# A helical minibinder against a MIP18 family-like protein

The starting design is a 94-residue, three-helix minibinder modelled against a MIP18 family-like domain-containing protein from Sulfolobaceae.

Target: MKEKVVEILRQIYDPEIPINIYDLGLVREIRIEGKRIFVRLIFTANKGCTLADLVAVQVKYKLMKVFPDYNVEVKSDFNEEWNIGYATETGRLMLEEIYGKDAVEVLVNKTKIEELVSTNKVKLENFDPREYMRKAVEERYKKFREWYDKHKI

Starting binder: MSRKKKFQRYILRQFEQIMKFMMEVLEILIEKKEDFDDDDEEFDKIKKQLKKQLKKIRKQKYRYTRRFDDDPFLKEVFDREFKELEKKFNKFSQ

The predicted pose of the binder on its target:
């Protein structure tokens, strides 16, 4: 049962990062109790409530389609911050493929530094993972544009 | 490659990902539309959220197309994909 729920969650993608929400580490809790399925979601930084709600809508209705006799509850948790340590091994490999190993390693090291720094009051004020990772994805976009130009009708 | 072209490609990738996400949301909701009986509150809430996000994407499209005056490919992609998204939203809303 829980494995089937996970399989469905792997079909649902983050609105900004082209990785499914389970492997990205956005699914923090799955509980199946009787005829009830509960899923708790978090989100990467800078998501508005509207995008978070739409992810939750997709989760709810995809699960309802597969489990029509179940009561499906999905909670969006805005109090827990995502970090790259939440990603599965598969999710980390996907991040590395899309953004490059160097960019992903910066996120891993920042997460570790922040855990240490939280007791020492030093912050990485100028770190923006989106801007940092932008360079990493540029080369992959070139291949998509070349494909598009060849198949444009 | 110039800094402008690198930034334009980053913006295009962000736009493509959000467009794909919205299309996937609409596809599942169109499939489930008949399951929205007389629950006007949930249906109306979802419809309002989708409309709000479409408005944001339209603003982003306008801002992005001003930055791509020298690249008709990117402008064509933005216009065509947003038109398809609006078509799907209208189908859901009927």

Helix 1 runs past the target's loop around Pro15 and along its helical surface from Leu51 to Lys65. Helix 2 meets that same surface, while helix 3 and the beginning of helix 1 touch the target's C-terminal region. All structures and effects here come from comparing computed models, and none is measured. Each step alters the parent, meaning the best design so far.

## The contact faces of helices 1 and 2

The first step is p.Lys6Trp/p.Gln53Leu. Binder Lys6 grazes target Arg134 and Glu138, and Gln53 rests on target Leu51 and Leu54. The variant is predicted to bind worse and is dropped. The binder shifts, with Trp6 against target Arg140 and Leu53 retaining only Leu51. Binder Gln17 loses its hydrogen bond to the target's Asp14 backbone, a cost the added nonpolar surface may not repay.

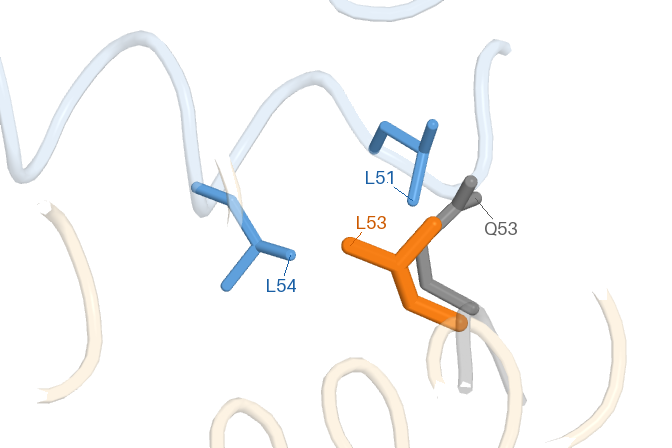
Close-up of p.Gln53Leu by target Leu51 and Leu54, with the old side chain gray, the new one orange and target residues blue. Dashes in these pictures mark polar contacts in a single prediction; the discussion ignores those that don't recur across predictions.

In p.Tyr10His/p.Gln53Lys, the same glutamine changes along with binder Tyr10, which lies against target Arg134. In predicted binding, the advantage goes to the parent by a wide margin. The variant has no reliable placement. A charge beside the target's leucines could be unfavorable, but so could the loss of tyrosine.

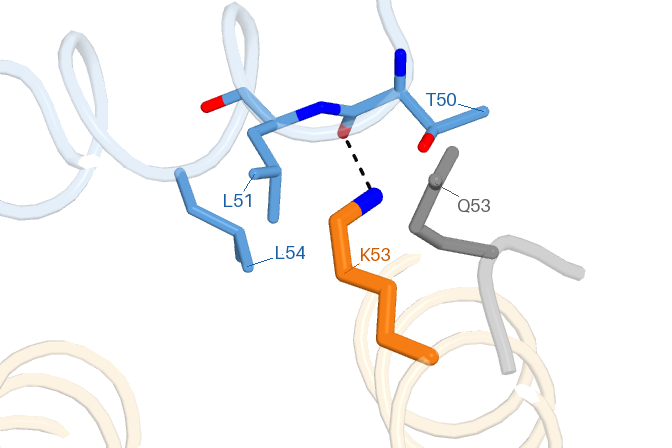
Position 53 in p.Gln53Lys, with target Thr50, Leu51 and Leu54.

The substitution p.Met23Phe replaces a binder methionine that has no consistent target contact. The result is likely a better binder, and it becomes the parent. Phe23 lies against target Arg140, whose flat, charged end is a plausible partner for an aromatic ring. The binder also repositions: its Arg9 reaches target Leu124 and Phe127, and its Leu12 leaves Tyr141 for Tyr132. The gain may therefore extend beyond the ring itself.

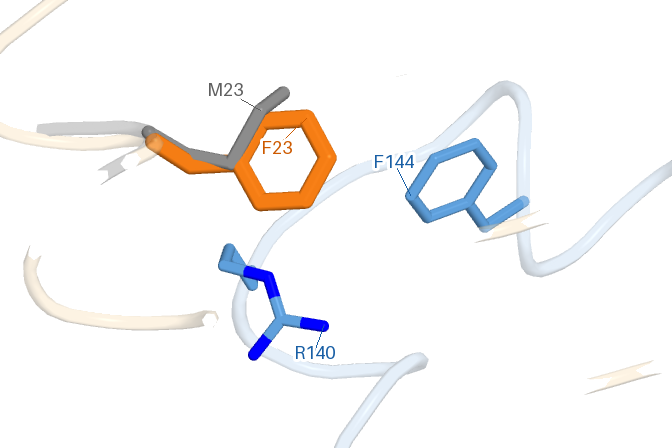
The p.Met23Phe site, with target Arg140 and Phe144.

Next comes p.Leu12Ala/p.Leu50Ala. Binder Leu12 now nestles among target Phe127, Pro129, Tyr132 and Met133, while Leu50 touches target Leu54. Carrying both alanines, the binder is severely impaired in predicted binding. Its placement is uncertain, probably because short methyl groups leave one or both nonpolar patches uncovered.

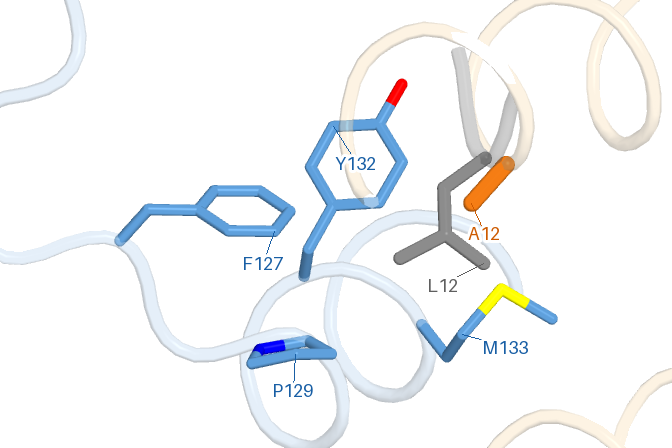
The p.Leu12Ala site overlaid on the parent's pose, with target Phe127, Pro129, Tyr132 and Met133.

In p.Tyr10His/p.Phe21Asp, the outgoing Tyr10 touches target Val117 and hydrogen-bonds to its backbone, while Phe21 covers target Pro15, Leu51, Leu54 and Val55. This variant is discarded, with far weaker predicted binding. No dependable complex emerges. Burying aspartate against nonpolar residues should be costly, although p.Tyr10His may contribute.

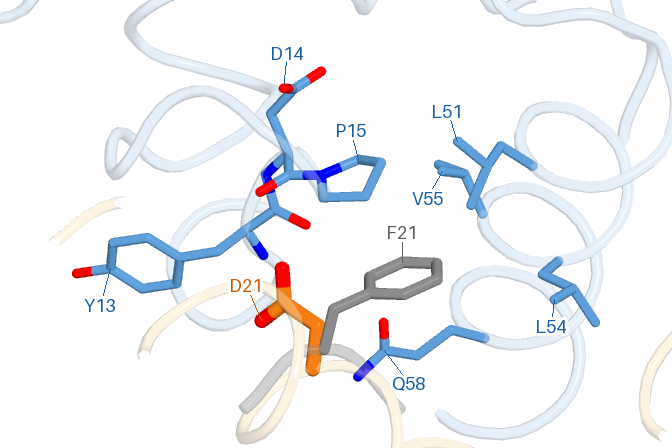
The p.Phe21Asp site overlaid on the parent's pose, with target residues including Pro15, Leu51, Leu54 and Val55.

## Around target Gln58 and Lys60

The pair p.Glu42His/p.Lys52Gly alters helix 2. Binder Glu42 forms a salt bridge with target Lys60 and a hydrogen bond with Tyr61, while Lys52 only brushes target Thr50. The binding prediction strongly favors the parent, and the variant cannot be placed with confidence. Histidine lacks the negative charge for the bridge, and glycine may loosen the helix.

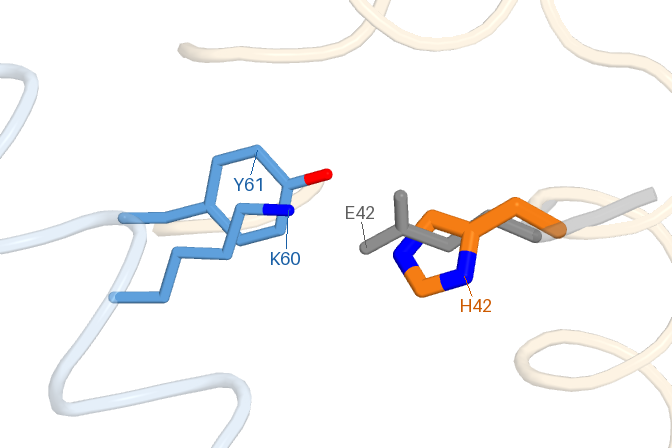
The p.Glu42His site overlaid on the parent's pose, with target Lys60 and Tyr61.

With p.Met19Ala, helix 1 loses a methionine that makes no lasting contact with the target. This is likely a much poorer binder than the parent. Ala19 makes no steady contact either, yet the hydrogen bond from binder Glu42 to target Tyr61 disappears. Direct contacts do not explain the result; Met19 may support the binder's own fold.

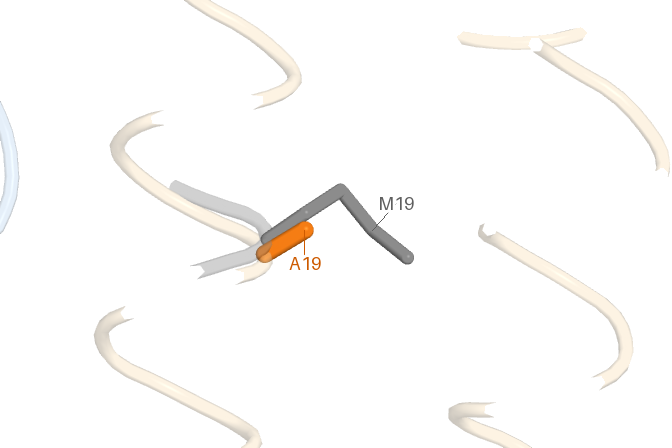
The p.Met19Ala site, with no target residue close enough to draw.

The step p.Glu24Met/p.Glu42Phe exchanges two binder glutamates: Glu24, which skims target Gln58, and Glu42, the partner of target Lys60 and Tyr61. Carrying these changes, the binder is expected to bind far worse. Its pose is unresolved. Phenylalanine, like histidine, cannot supply the acid that Lys60 pairs with, though neither variant isolates position 42.

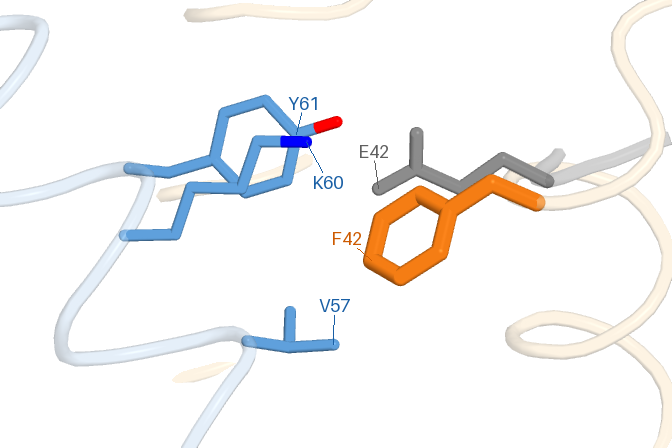
The p.Glu42Phe site overlaid on the parent's pose, with target Val57, Lys60 and Tyr61.

## Around the target's Pro15 loop

In p.Gln17Leu/p.Phe21Ile, both changes face this loop. Binder Gln17 hydrogen-bonds to the backbone of target Asp14 and Ile17, and Phe21 spans target Pro15, Leu51, Leu54 and Val55. The variant is dropped for weaker predicted binding. In a shifted pose, Leu17 touches target Tyr13, Pro15 and Pro18, while Ile21 trades Leu51 for Gln58. Leucine's side chain cannot hydrogen-bond, and isoleucine may fill the patch less well.

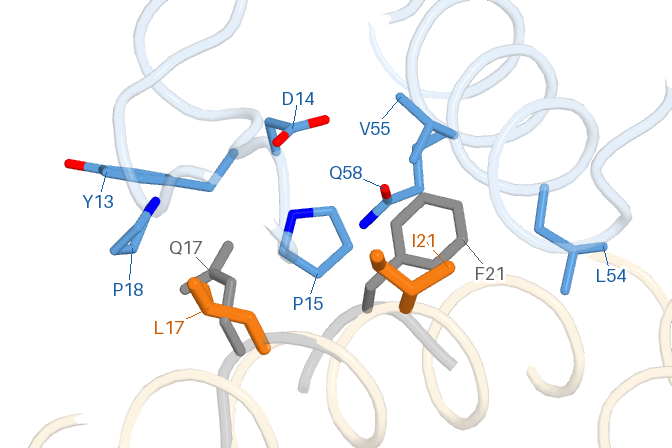
The p.Gln17Leu/p.Phe21Ile sites, with target residues including Tyr13, Pro15, Pro18, Leu54 and Val55.

The substitution p.Gln17Ser changes that glutamine alone, which also rests against target Glu16, Ile17 and Pro18. In modelled binding, the parent holds a large advantage. Ser17 hydrogen-bonds to the target's Pro15 backbone but loses glutamine's contacts. Taken with leucine, this suggests the position needs both reach and a polar tip.

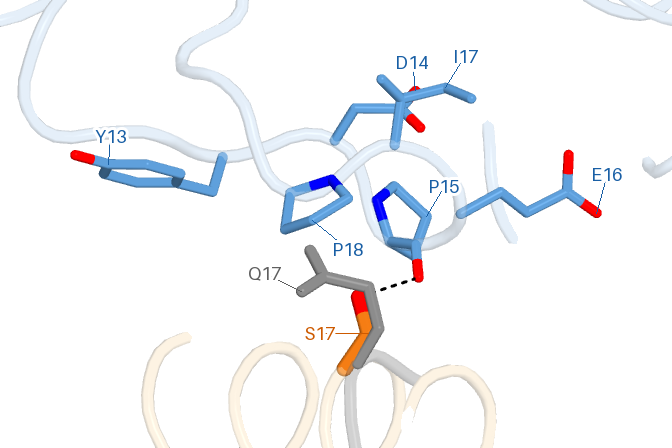
The p.Gln17Ser site, with the target loop from Tyr13 to Pro18.

In p.Ile18Phe/p.Arg80His, the outgoing Ile18 touches target Pro15 and Leu51, and Arg80, on helix 3, touches target Trp147. The product is likely a far poorer binder. Phe18 retains only Leu51, and His80 meets target Phe144 instead. The larger ring at 18 may fit badly, but either substitution could be responsible.

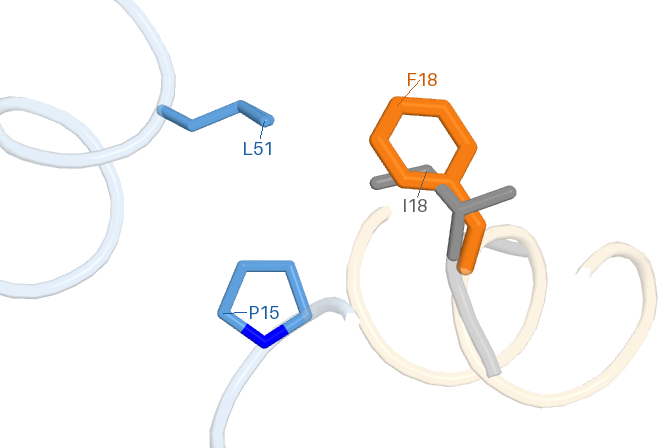
The p.Ile18Phe site, with target Pro15 and Leu51.

The step p.Phe21Gly/p.Glu81Ile removes the binder's ring from the patch at target Pro15 and Leu54. It also replaces Glu81, which touches target Val137 and pairs with Arg140. Carrying both, the binder is greatly impaired in computed binding and has no trustworthy pose. An empty patch, a more flexible helix and a missing salt bridge are all plausible causes.

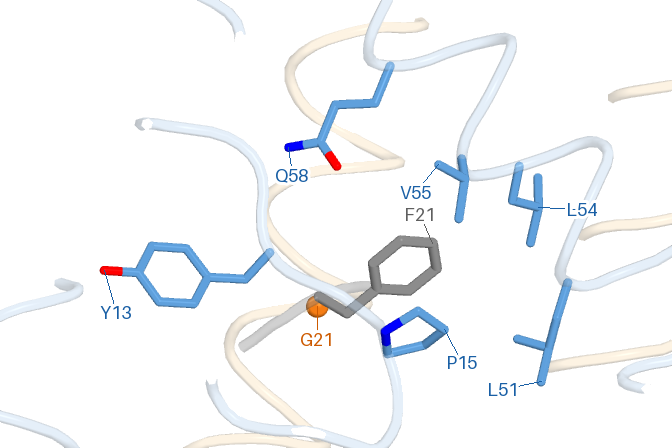
The p.Phe21Gly site overlaid on the parent's pose, with target residues including Pro15, Leu51, Leu54 and Val55.

## Polar positions across the interface

The substitution p.Glu24Lys reverses the charge of a binder residue that just reaches target Gln58. The variant is set aside, with much weaker predicted binding and no convincing placement. So light a contact explains little. However, target Lys62 is nearby, and a preference for negative charge would also fit the earlier variant containing p.Glu24Met.

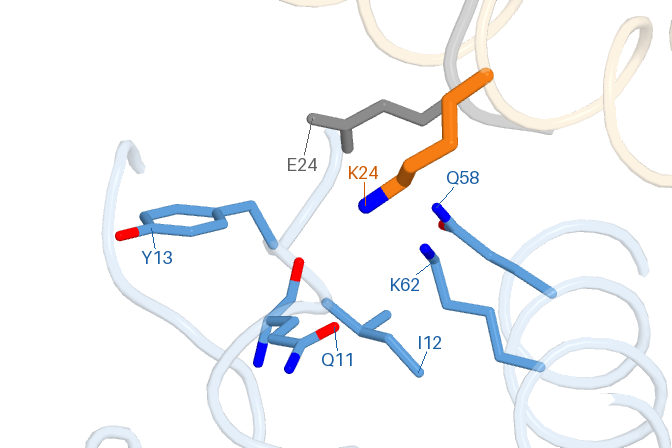
The p.Glu24Lys site overlaid on the parent's pose, with target residues including Tyr13, Gln58 and Lys62.

With p.Gln49Arg, helix 2 gives up a glutamine that touches and hydrogen-bonds to target Asp53. Predicted binding favors the parent by far. Arg49 forms a salt bridge with Asp53, bonds to the target's Thr50 backbone and touches Leu54. Yet the binder shifts, its Arg9 leaving target Leu124 and Phe127 and its Leu12 leaving Tyr132. The local gain apparently costs more elsewhere.

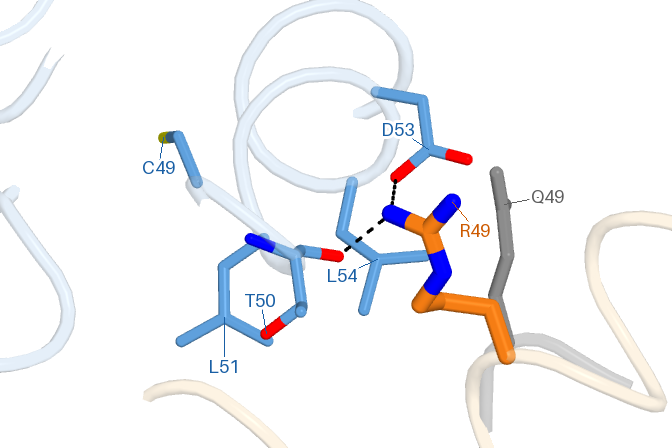
The p.Gln49Arg site, with target Cys49, Thr50, Leu51, Asp53 and Leu54.

The substitution p.Asp71Gln lies in the binder loop before helix 3, where aspartate pairs with target Arg130. It likely makes a poorer binder than the parent. Gln71 finds no steady partner, binder Phe73 leaves Arg130, and binder Leu74 leaves target Pro129. The salt bridge probably holds this corner in place.

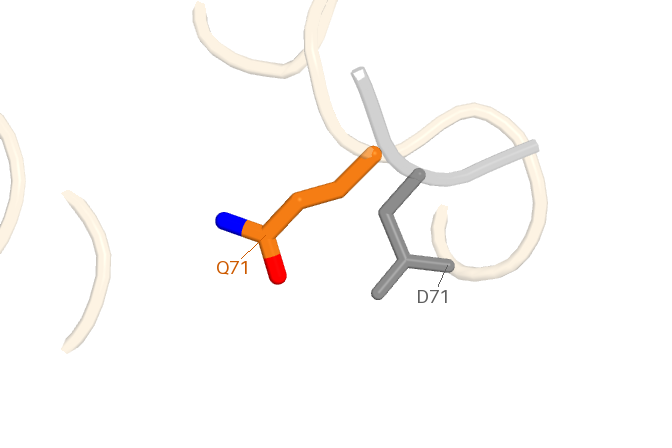
The p.Asp71Gln site, with no target residue near enough to show.

In p.Val25Thr/p.Lys88Met, the outgoing Val25 rests on target Gln58, while Lys88, on helix 3, has no regular target contact. Carrying this pair, the binder is improved in predicted binding, and both substitutions are kept. Thr25 preserves valine's shape and adds a hydrogen bond to Gln58, while Met88 stays out of steady contact. Binder Phe21 also engages Gln58, and Glu27 bonds to target Trp147. Threonine's hydroxyl is an appealing explanation, but its effect is not isolated.

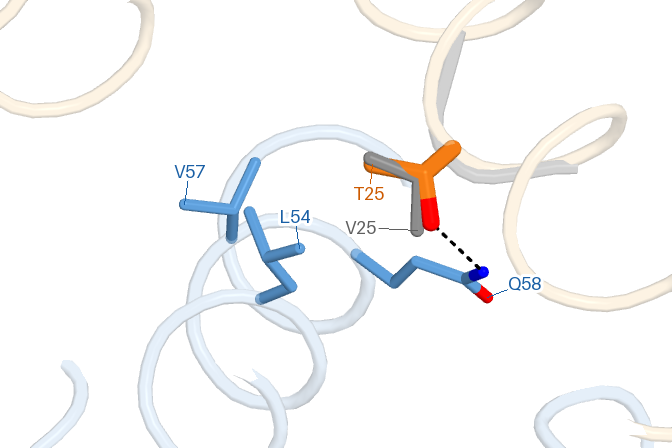
The p.Val25Thr site, with target Leu54, Val57 and Gln58.

## The complete interface

The best design carries p.Met23Phe/p.Val25Thr/p.Lys88Met. It has a confidently modelled interface and is predicted to bind far better than the starting design.

Final binder: MSRKKKFQRYILRQFEQIMKFMFETLEILIEKKEDFDDDDEEFDKIKKQLKKQLKKIRKQKYRYTRRFDDDPFLKEVFDREFKELEKMFNKFSQ

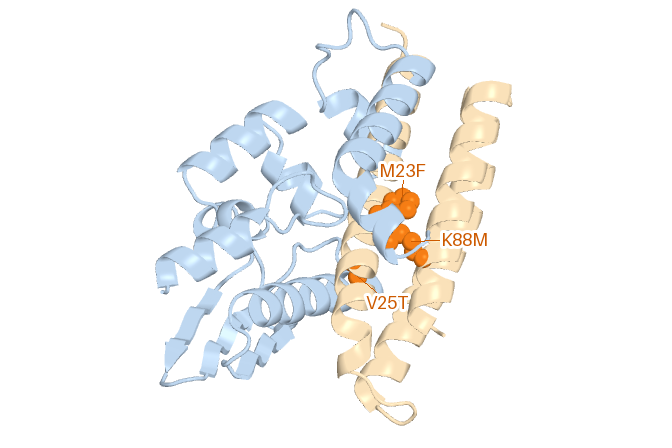
The final complex, with the target pale blue, the binder pale orange and side chains that differ from the start as orange spheres.

The predictions favor a binder whose first helix bridges the target's Pro15–Leu54 patch and its C-terminal region. Single substitutions support an aromatic ring at binder position 23 against target Arg140, glutamine at 17 for the target's loop backbone, glutamine at 49 beside target Asp53, and aspartate at 71 for target Arg130. They also favor retaining binder Met19 and Glu24, the latter pairing with target Lys143 in the final model.

Paired substitutions give less certain support to large nonpolar side chains at binder positions 12, 21 and 50, isoleucine at 18, acids at 42 and 81, and threonine at 25 facing target Gln58. The models disfavor shrinking the nonpolar residues, removing or reversing the acidic charges, and gaining a local contact at the expense of the binder's hold around target Phe127 and Tyr132.